Side-chain replacements at an antibody interface with YfcL

A glutamate near the start of a helix in YfcL, a protein from Gammaproteobacteria, lay against both chains of the antibody Fv examined here. All structures and effects on binding were computed, and none was measured experimentally.

Target sequence: MTTFAERADQLSDQLRELEHQAEDGDQLFFCAYLLGLLGLHSAVEGEGADAFDAHFLGALNETMADENMTESDQAAILALWQQVV

Starting design: VH: EVQLVESGGGLVQPGGSLRLSCAASGFTVSKHSMNWVRQAPGKGLEWVGEILSELLGGTTHYAESVKGRFTISRDDSKNSLYLQMNSLKTEDTAVYYCARDIQTLEDDDNPGIGLDPWGQGTTVTVSS VL: DIVMTQTPLSLSVTPGQPASISCKSSQSMSPFFQRRSRNWVLQKPGQSPQRLIYELSNRASGVPDRFSGSGSGTDFTLKISRVEAEDVGVYYCMQEGRPKTFGQGTKLEIK

Modelled complex:
Amino acid sequence: MTTFAERADQLSDQLRELEHQAEDGDQLFFCAYLLGLLGLHSAVEGEGADAFDAHFLGALNETMADENMTESDQAAILALWQQVV
Amino acid sequence: EVQLVESGGGLVQPGGSLRLSCAASGFTVSKHSMNWVRQAPGKGLEWVGEILSELLGGTTHYAESVKGRFTISRDDSKNSLYLQMNSLKTEDTAVYYCARDIQTLEDDDNPGIGLDPWGQGTTVTVSS
Amino acid sequence: DIVMTQTPLSLSVTPGQPASISCKSSQSMSPFFQRRSRNWVLQKPGQSPQRLIYELSNRASGVPDRFSGSGSGTDFTLKISRVEAEDVGVYYCMQEGRPKTFGQGTKLEIK
């Protein structure tokens, strides 16, 4: 069963590839935003990819709500998340 | 030339319904988030709602003052944005503008974020 | 809802003199998202609104360099270094968070 640390690393690797391929500054920032948050949550103990993804999505939604970002920015970050899960 | 043209405004009684149209040219409506903004007589600008680009899921969001009464939609075949207004109130009296939300940093012709362009507006009067 | 408070609400300026309009938001946010959400809109008499300043400090296409935007935290400012007759109209600050909100507007007139 995949550990939370292993799942976070897998997702981070996929995001680094998208970041490398990004053609605009918004996608670069959104990749970095998710990478930073994944790094923060990689130290949480647990097992199961689905369990990590649910935990992280909850944390992501709370963080985005605190930022009061535009609806379009929030939707873009979530779409990027869905590309890698 | 990028352009938006609103139509469908008029006089309506309280409790009535009206459908506004916004015809776009020079760009594809479904590729952008689109907004409705209104201006009551002698007052400032008030955001009404938006529909996100197709890529971002096409979801709609509304100001609390119109939620449940107004519905935003678009028709890709006509490159047009619509505002369906139901259960109209006298406080809905305003000039209604459609506006495109620009979200690219890399577009040398229209860089950045913000509402550009705006249409000329269409007047809705809700009166007995 | 984030409230945008503009000051002054009315401004009468002799041509060639500077003007400054202040806008204060009721909530701060991280610099990247704040910068993206802070705009200025101009509505000239009898016209539709038009984008003036985007992303806090960038002039929209065709806007003269006598217009500048700046700010940090909850405070941001529009400055006109030398007011000209064609600058008359109502200036709105706006934020693009959830929901989008505008300031009350500042009417600029020539003295």
């Amino acid at each position: 069963m995949t550990t939370f640390a292993e799942r976070a690393d897998q997702l981070s690797d996929q995001l680094r590839e998208l970041e490398h391929q990004a053609e605009d500054g918004d996608q670069l920032f959104f990749c970095a935003y998710l990478l930073g948050l994944l790094g923060l949550h990689s130290a949480v103990e647990g097992e199961g990819a689905d369990a990590f993804d649910a935990h992280f999505l909850g944390a992501l939604n709370e963080t985005m709500a605190d930022e009061n970002m535009t609806e379009s920015d929030q939707a873009a970050i979530l779409a990027l998340w869905q590309q890698v899960v | 030339e990028v352009q938006l043209v609103e139509s469908g405004g008029g006089l309506v009684q309280p409790g009535g319904s009206l459908r506004l149209s916004c015809a776009a040219s020079g760009f594809t409506v479904s590729k952008h988030s689109m907004n409705w903004v209104r201006q009551a007589p002698g007052k400032g600008l008030e955001w009404v709602g938006e529909i996100l680009s197709e890529l971002l899921g096409g979801t709609t969001h509304y100001a609390e003052s119109v939620k449940g009464r107004f519905t935003i939609s678009r028709d890709d075949s006509k490159n047009s944005l619509y505002l369906q207004m139901n259960s109209l109130k006298t406080e809905d009296t305003a000039v209604y503008y459609c506006a495109r939300d620009i979200q690219t940093l890399e577009d040398d012709d229209n860089p950045g974020i913000g509402l550009d362009p705006w249409g000329q507006g269409t007047t809705v009067t809700v009166s007995s | 809802d984030i409230v945008m408070t503009q000051t002054p609400l009315s401004l009468s300026v002799t041509p060639g003199q500077p003007a400054s309009i202040s806008c204060k938001s009721s909530q701060s946010m991280s610099p990247f998202f704040q910068r993206r959400s802070r705009n200025w809109v101009l509505q000239k008499p009898g016209q539709s609104p038009q984008r003036l300043i985007y992303e806090l400090s960038n002039r929209a296409s065709g806007v003269p360099d006598r217009f500048s935007g700046s700010g940090s935290g909850t405070d941001f400012t529009l400055k006109i270094s030398r007011v000209e007759a064609e600058d008359v109209g109502v200036y709105y600050c706006m934020q693009e968070g959830r929901p989008k909100t505008f300031g009350q507007g500042t009417k600029l007139e020539i003295k």

Numbering ran sequentially along each chain, without an antibody scheme. The glutamate, target Glu71, initially touched heavy Glu50, Leu52 and His61 and light Arg98.

The first mutant, with asparagine in place of light Ser30, was predicted to bind far better than the start. In CDR-L1, serine had hydrogen-bonded to target Glu67, whereas asparagine only grazed target Phe29 and Glu67. The pose shifted, bringing heavy Leu56 against target Glu71 and heavy Ile113 against target Thr70, so the benefit may have come from repositioning. The replacement was kept.

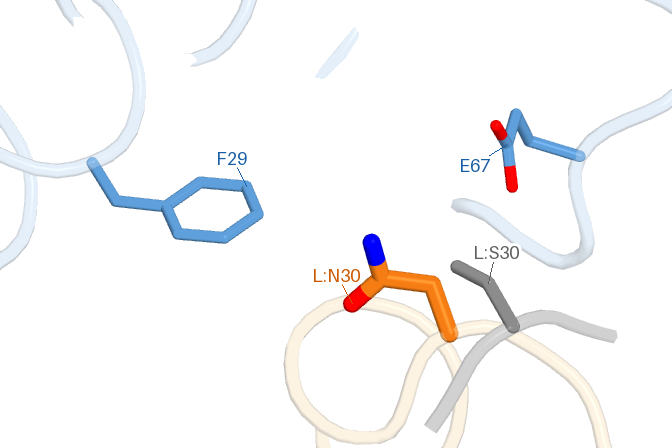
Asparagine (orange) in place of light Ser30 (gray), with target Phe29 and Glu67 (blue). These views use one predicted model apiece and draw its polar contacts as dashes; only those that persist from model to model count as bonds in the text.

With asparagine in place of light Gln34, the next mutant was expected to lose affinity relative to the best design so far. The shorter amide and the backbone of light Gly97 gained hydrogen bonds to target Asn68, but light Arg38 and Gln95 lost theirs. The exchange was apparently unfavorable, and glutamine stayed.

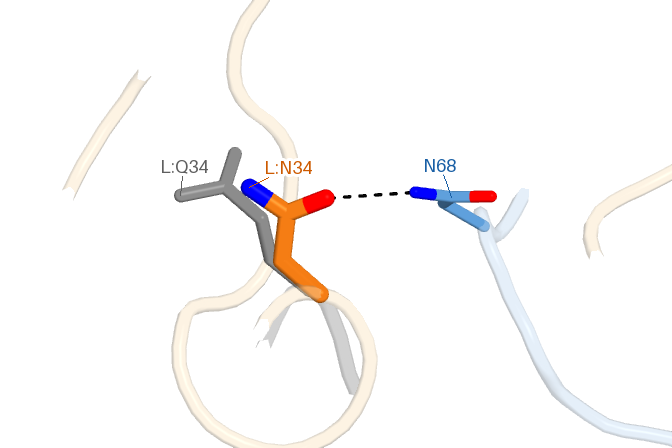
Asparagine in place of light Gln34, with target Asn68.

For glutamine in place of heavy Leu56, the prediction was that binding deteriorated. This CDR-H2 leucine had rested against target Glu71 and Gln74; glutamine hydrogen-bonded to the Glu71 backbone and touched target Ala75. The polar bond probably did not repay the lost hydrophobic packing, and leucine was retained.

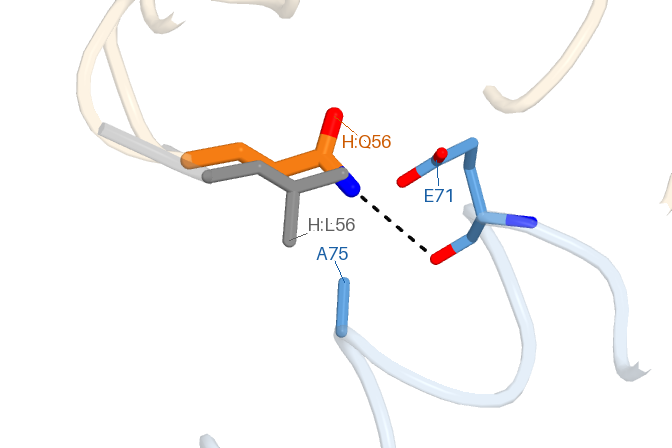
Glutamine in place of heavy Leu56, overlaid in the new pose, with target Glu71 and Ala75.

Carrying leucine in place of heavy Ile113, tyrosine in place of light Phe32 and phenylalanine in place of light Gly97, the modelled complex appeared far less stable than that of the best design so far. The isoleucine had contacted target Thr70, Phe32 had met target Asp26, Phe29 and Phe30, and the glycine had brushed target Asn68. No reliable pose emerged, and the set was dropped without any one member being implicated.

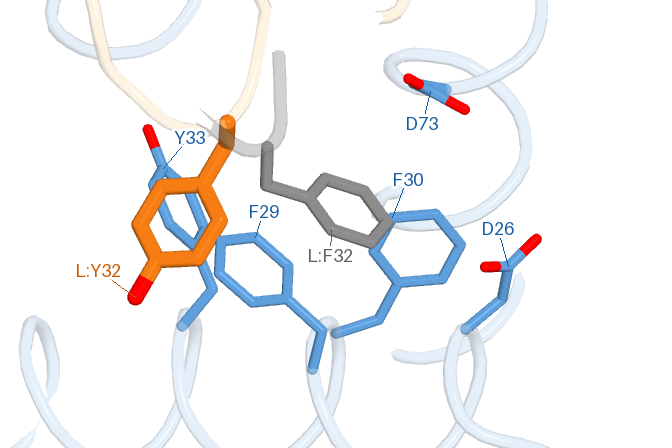
Tyrosine in place of light Phe32, overlaid in the earlier pose, with target Asp26, Phe29 and Phe30.

With histidine in place of light Arg36, the binder was predicted to hold the target far more loosely. This CDR-L1 arginine had formed salt bridges with target Asp26 and Asp73. Histidine, shorter and mostly neutral, presumably could not span both carboxylates, although its pose was uncertain. Arginine remained.

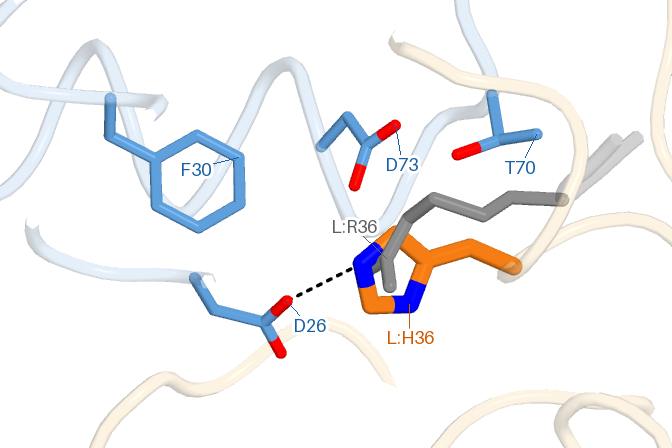
Histidine in place of light Arg36, with target Asp26 and Asp73.

With leucine in place of light Phe32, binding was expected to be much poorer. The ring had lain against target Asp26, Phe29 and Phe30, and the mutant could not be placed with confidence. Hydrophobicity alone seemed insufficient beside these aromatic residues, and phenylalanine was kept.

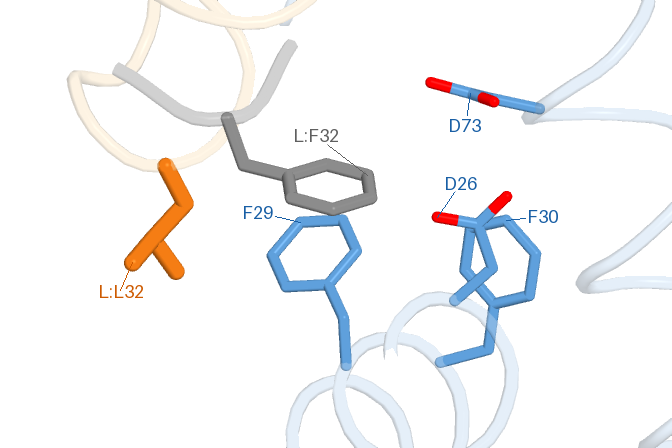
Leucine in place of light Phe32, with target Asp26, Phe29 and Phe30.

Serine in place of heavy Leu56, proline in place of light Arg36 and glycine in place of light Ser37 were evaluated together and greatly hurt predicted binding. The original residues had supplied, respectively, packing against target Glu71 and Gln74, the aspartate salt bridges, and a hydrogen bond to target Asn68. The mutant gave no dependable pose and was discarded, its individual effects unresolved.

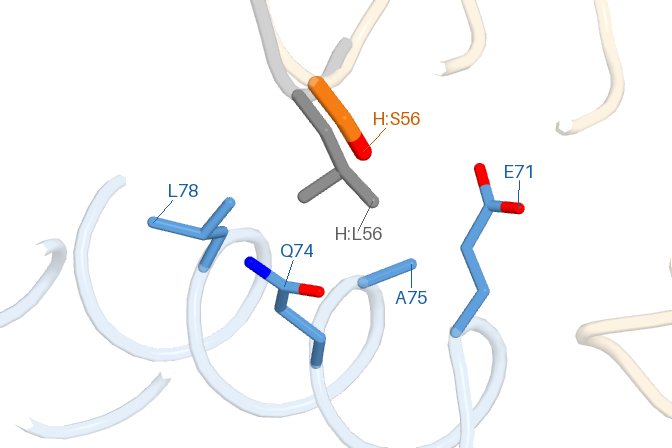
Serine in place of heavy Leu56, overlaid in the earlier pose, with target Glu71 and Gln74.

The mutant with proline in place of heavy Ile113 was predicted to gain affinity. Isoleucine had leaned on target Thr70, while proline scarcely reached target Ser72. Elsewhere, however, heavy Gln103 met target Ala75 and light Glu96 met Thr70. Proline restricts the backbone and may have favored a better-fitting CDR-H3. This became the best design so far.

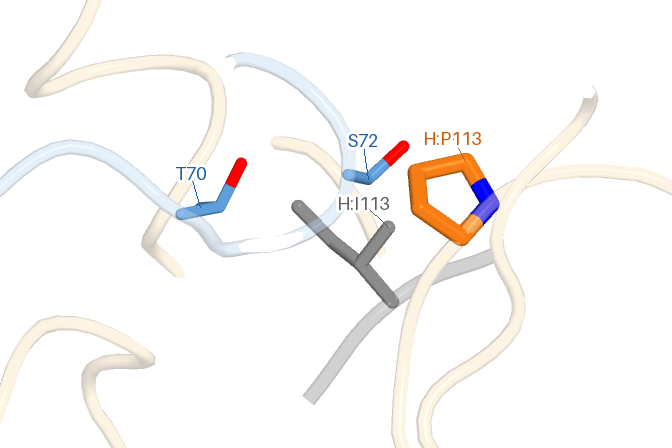
Proline in place of heavy Ile113, with target Thr70 and Ser72.

For tyrosine in place of light Phe33, computed binding deteriorated sharply. Phenylalanine had nestled among target Phe29, Tyr33, Glu67, Met69 and Asp73. Tyrosine added a hydrogen bond to Glu67 but lost Tyr33 and Asp73, while neighboring light Phe32 lost target Asp26 and Phe30. The hydroxyl seemingly unsettled both rings, and the replacement was rejected.

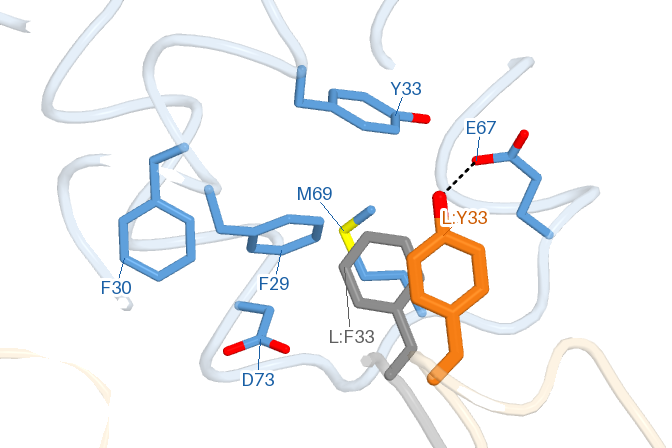
Tyrosine in place of light Phe33, with target Phe29, Tyr33, Glu67 and Met69.

Carrying leucine in place of light Phe32, now alongside heavy Pro113, the modelled complex appeared far less stable than that of the best design so far. Removing the ring that contacted target Asp26, Phe29 and Phe30 again left no trustworthy pose, and phenylalanine stayed.

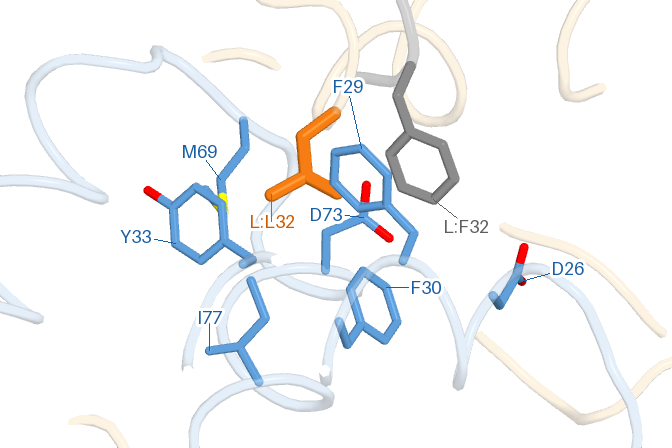
Leucine in place of light Phe32, overlaid in the earlier pose, with target Asp26, Phe29 and Phe30.

After leucine was put in place of light Phe33, the predicted hold on the target was far looser. Leucine still reached target Phe29, Glu67 and Met69, but not Tyr33 or Asp73, and heavy Gln103 parted from target Ala75. The smaller side chain probably underfilled the site and was not adopted.

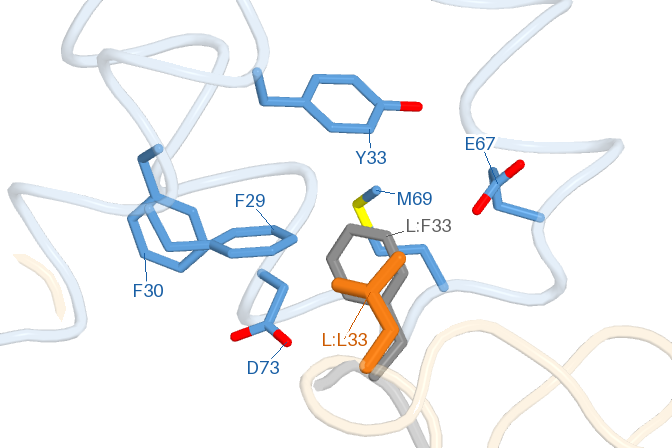
Leucine in place of light Phe33, with target Phe29, Tyr33, Met69 and Asp73.

With lysine in place of heavy Leu56, binding was expected to be far poorer. Leucine had covered target Glu71, Gln74 and Ala75, whereas the mutant had no convincing pose. As with glutamine, the result suggested a preference for nonpolar packing despite the nearby acid. Leucine remained.

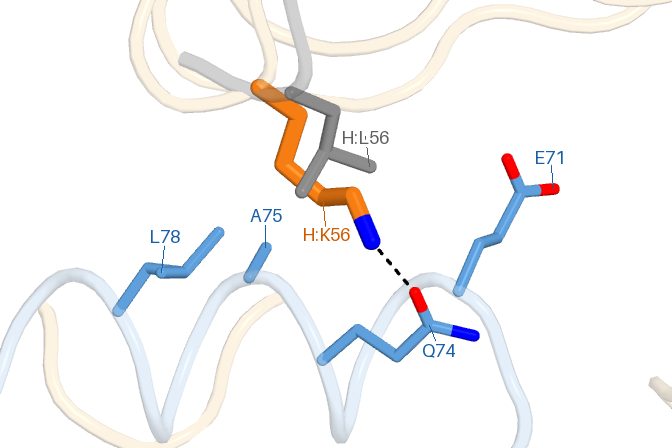
Lysine in place of heavy Leu56, with target Glu71, Gln74, Ala75 and Leu78.

Binding was next evaluated for glutamate in place of light Arg98, which was predicted to hurt it severely. This CDR-L3 arginine had made a backbone hydrogen bond to target Asn68 and a salt bridge with target Glu71. In a different pose, glutamate touched target Thr70 and hydrogen-bonded to the Glu71 backbone, but lay near that residue's negative charge. Repulsion was a plausible cause, and the mutant was set aside.

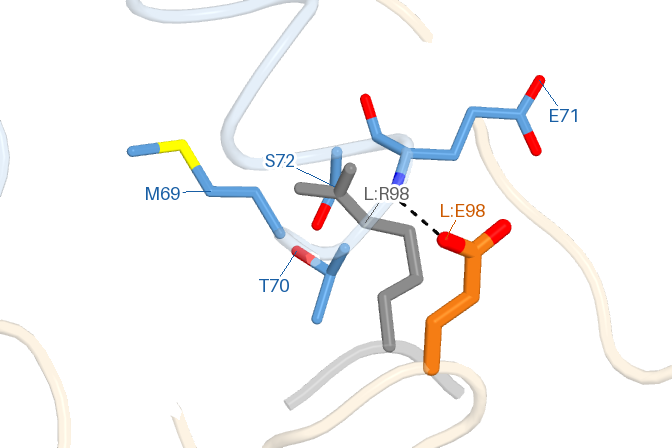
Glutamate in place of light Arg98, overlaid in the new pose, with target Thr70 and Glu71.

The mutant with lysine in place of light Arg98 was predicted to keep roughly the affinity of the best design so far. Lysine preserved the backbone bond to target Asn68 and touched target Glu71 without a salt bridge, while some heavy-chain packing on target Glu71 and Ala75 disappeared. That bridge therefore seemed dispensable, although arginine was carried forward.

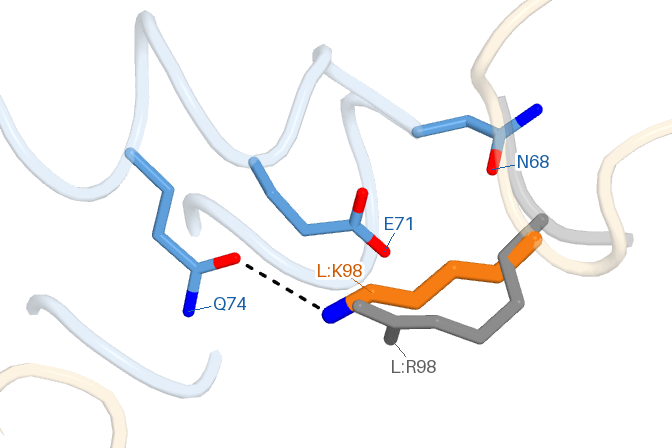
Lysine in place of light Arg98, with target Asn68, Glu71 and Gln74.

For lysine in place of heavy Glu50, glycine in place of light Met29 and threonine in place of light Arg98, predicted binding improved. In CDR-H2, lysine turned a like-charge encounter with target Glu71 into a salt bridge. Glycine gave up methionine's contact with target Asn68, and threonine only skimmed Glu71. Heavy Pro113 now met target Thr70, and light Gln95 met Asn68. The charge reversal offered a reasonable explanation, but no mutant isolated it. All three replacements were kept.

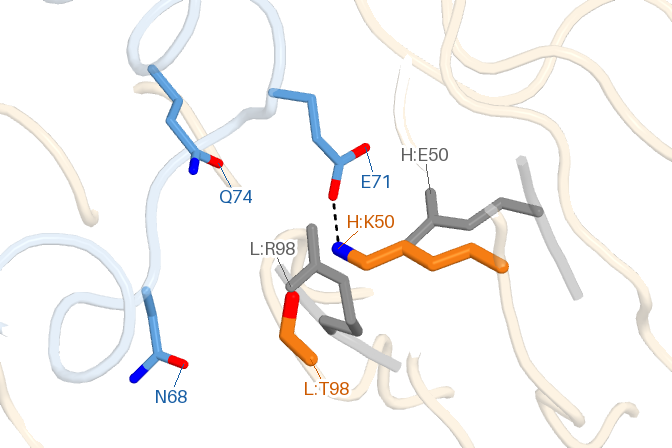
Threonine in place of light Arg98 and lysine in place of heavy Glu50, with target Asn68, Glu71 and Gln74.

The best design overall combined heavy Lys50 and Pro113 with light Gly29, Asn30 and Thr98. Its interface was modelled confidently, and it was predicted to bind far better than the start.

Final design: VH: EVQLVESGGGLVQPGGSLRLSCAASGFTVSKHSMNWVRQAPGKGLEWVGKILSELLGGTTHYAESVKGRFTISRDDSKNSLYLQMNSLKTEDTAVYYCARDIQTLEDDDNPGPGLDPWGQGTTVTVSS VL: DIVMTQTPLSLSVTPGQPASISCKSSQSGNPFFQRRSRNWVLQKPGQSPQRLIYELSNRASGVPDRFSGSGSGTDFTLKISRVEAEDVGVYYCMQEGTPKTFGQGTKLEIK

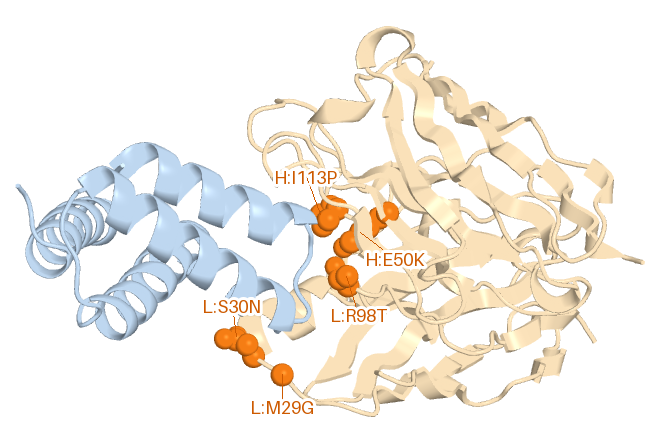
The final complex, with the target pale blue, the binder pale orange and side chains differing from the start as orange spheres.

Taken together, the predictions favored phenylalanines at light 32 and 33 against the target's aromatic patch, arginine at light 36 between target Asp26 and Asp73, and leucine at heavy 56 along the helix bearing target Glu71. They also favored asparagine at light 30 and proline at heavy 113, probably for indirect effects on fit. Target Glu71 appeared to prefer positive partners, finally heavy Lys50 and light Lys100, although some acidic neighbors were tolerated. The predictions argued against leucine at either aromatic position, tyrosine at light 33, asparagine at light 34, histidine at light 36, glutamate at light 98, and polar or charged side chains at heavy 56.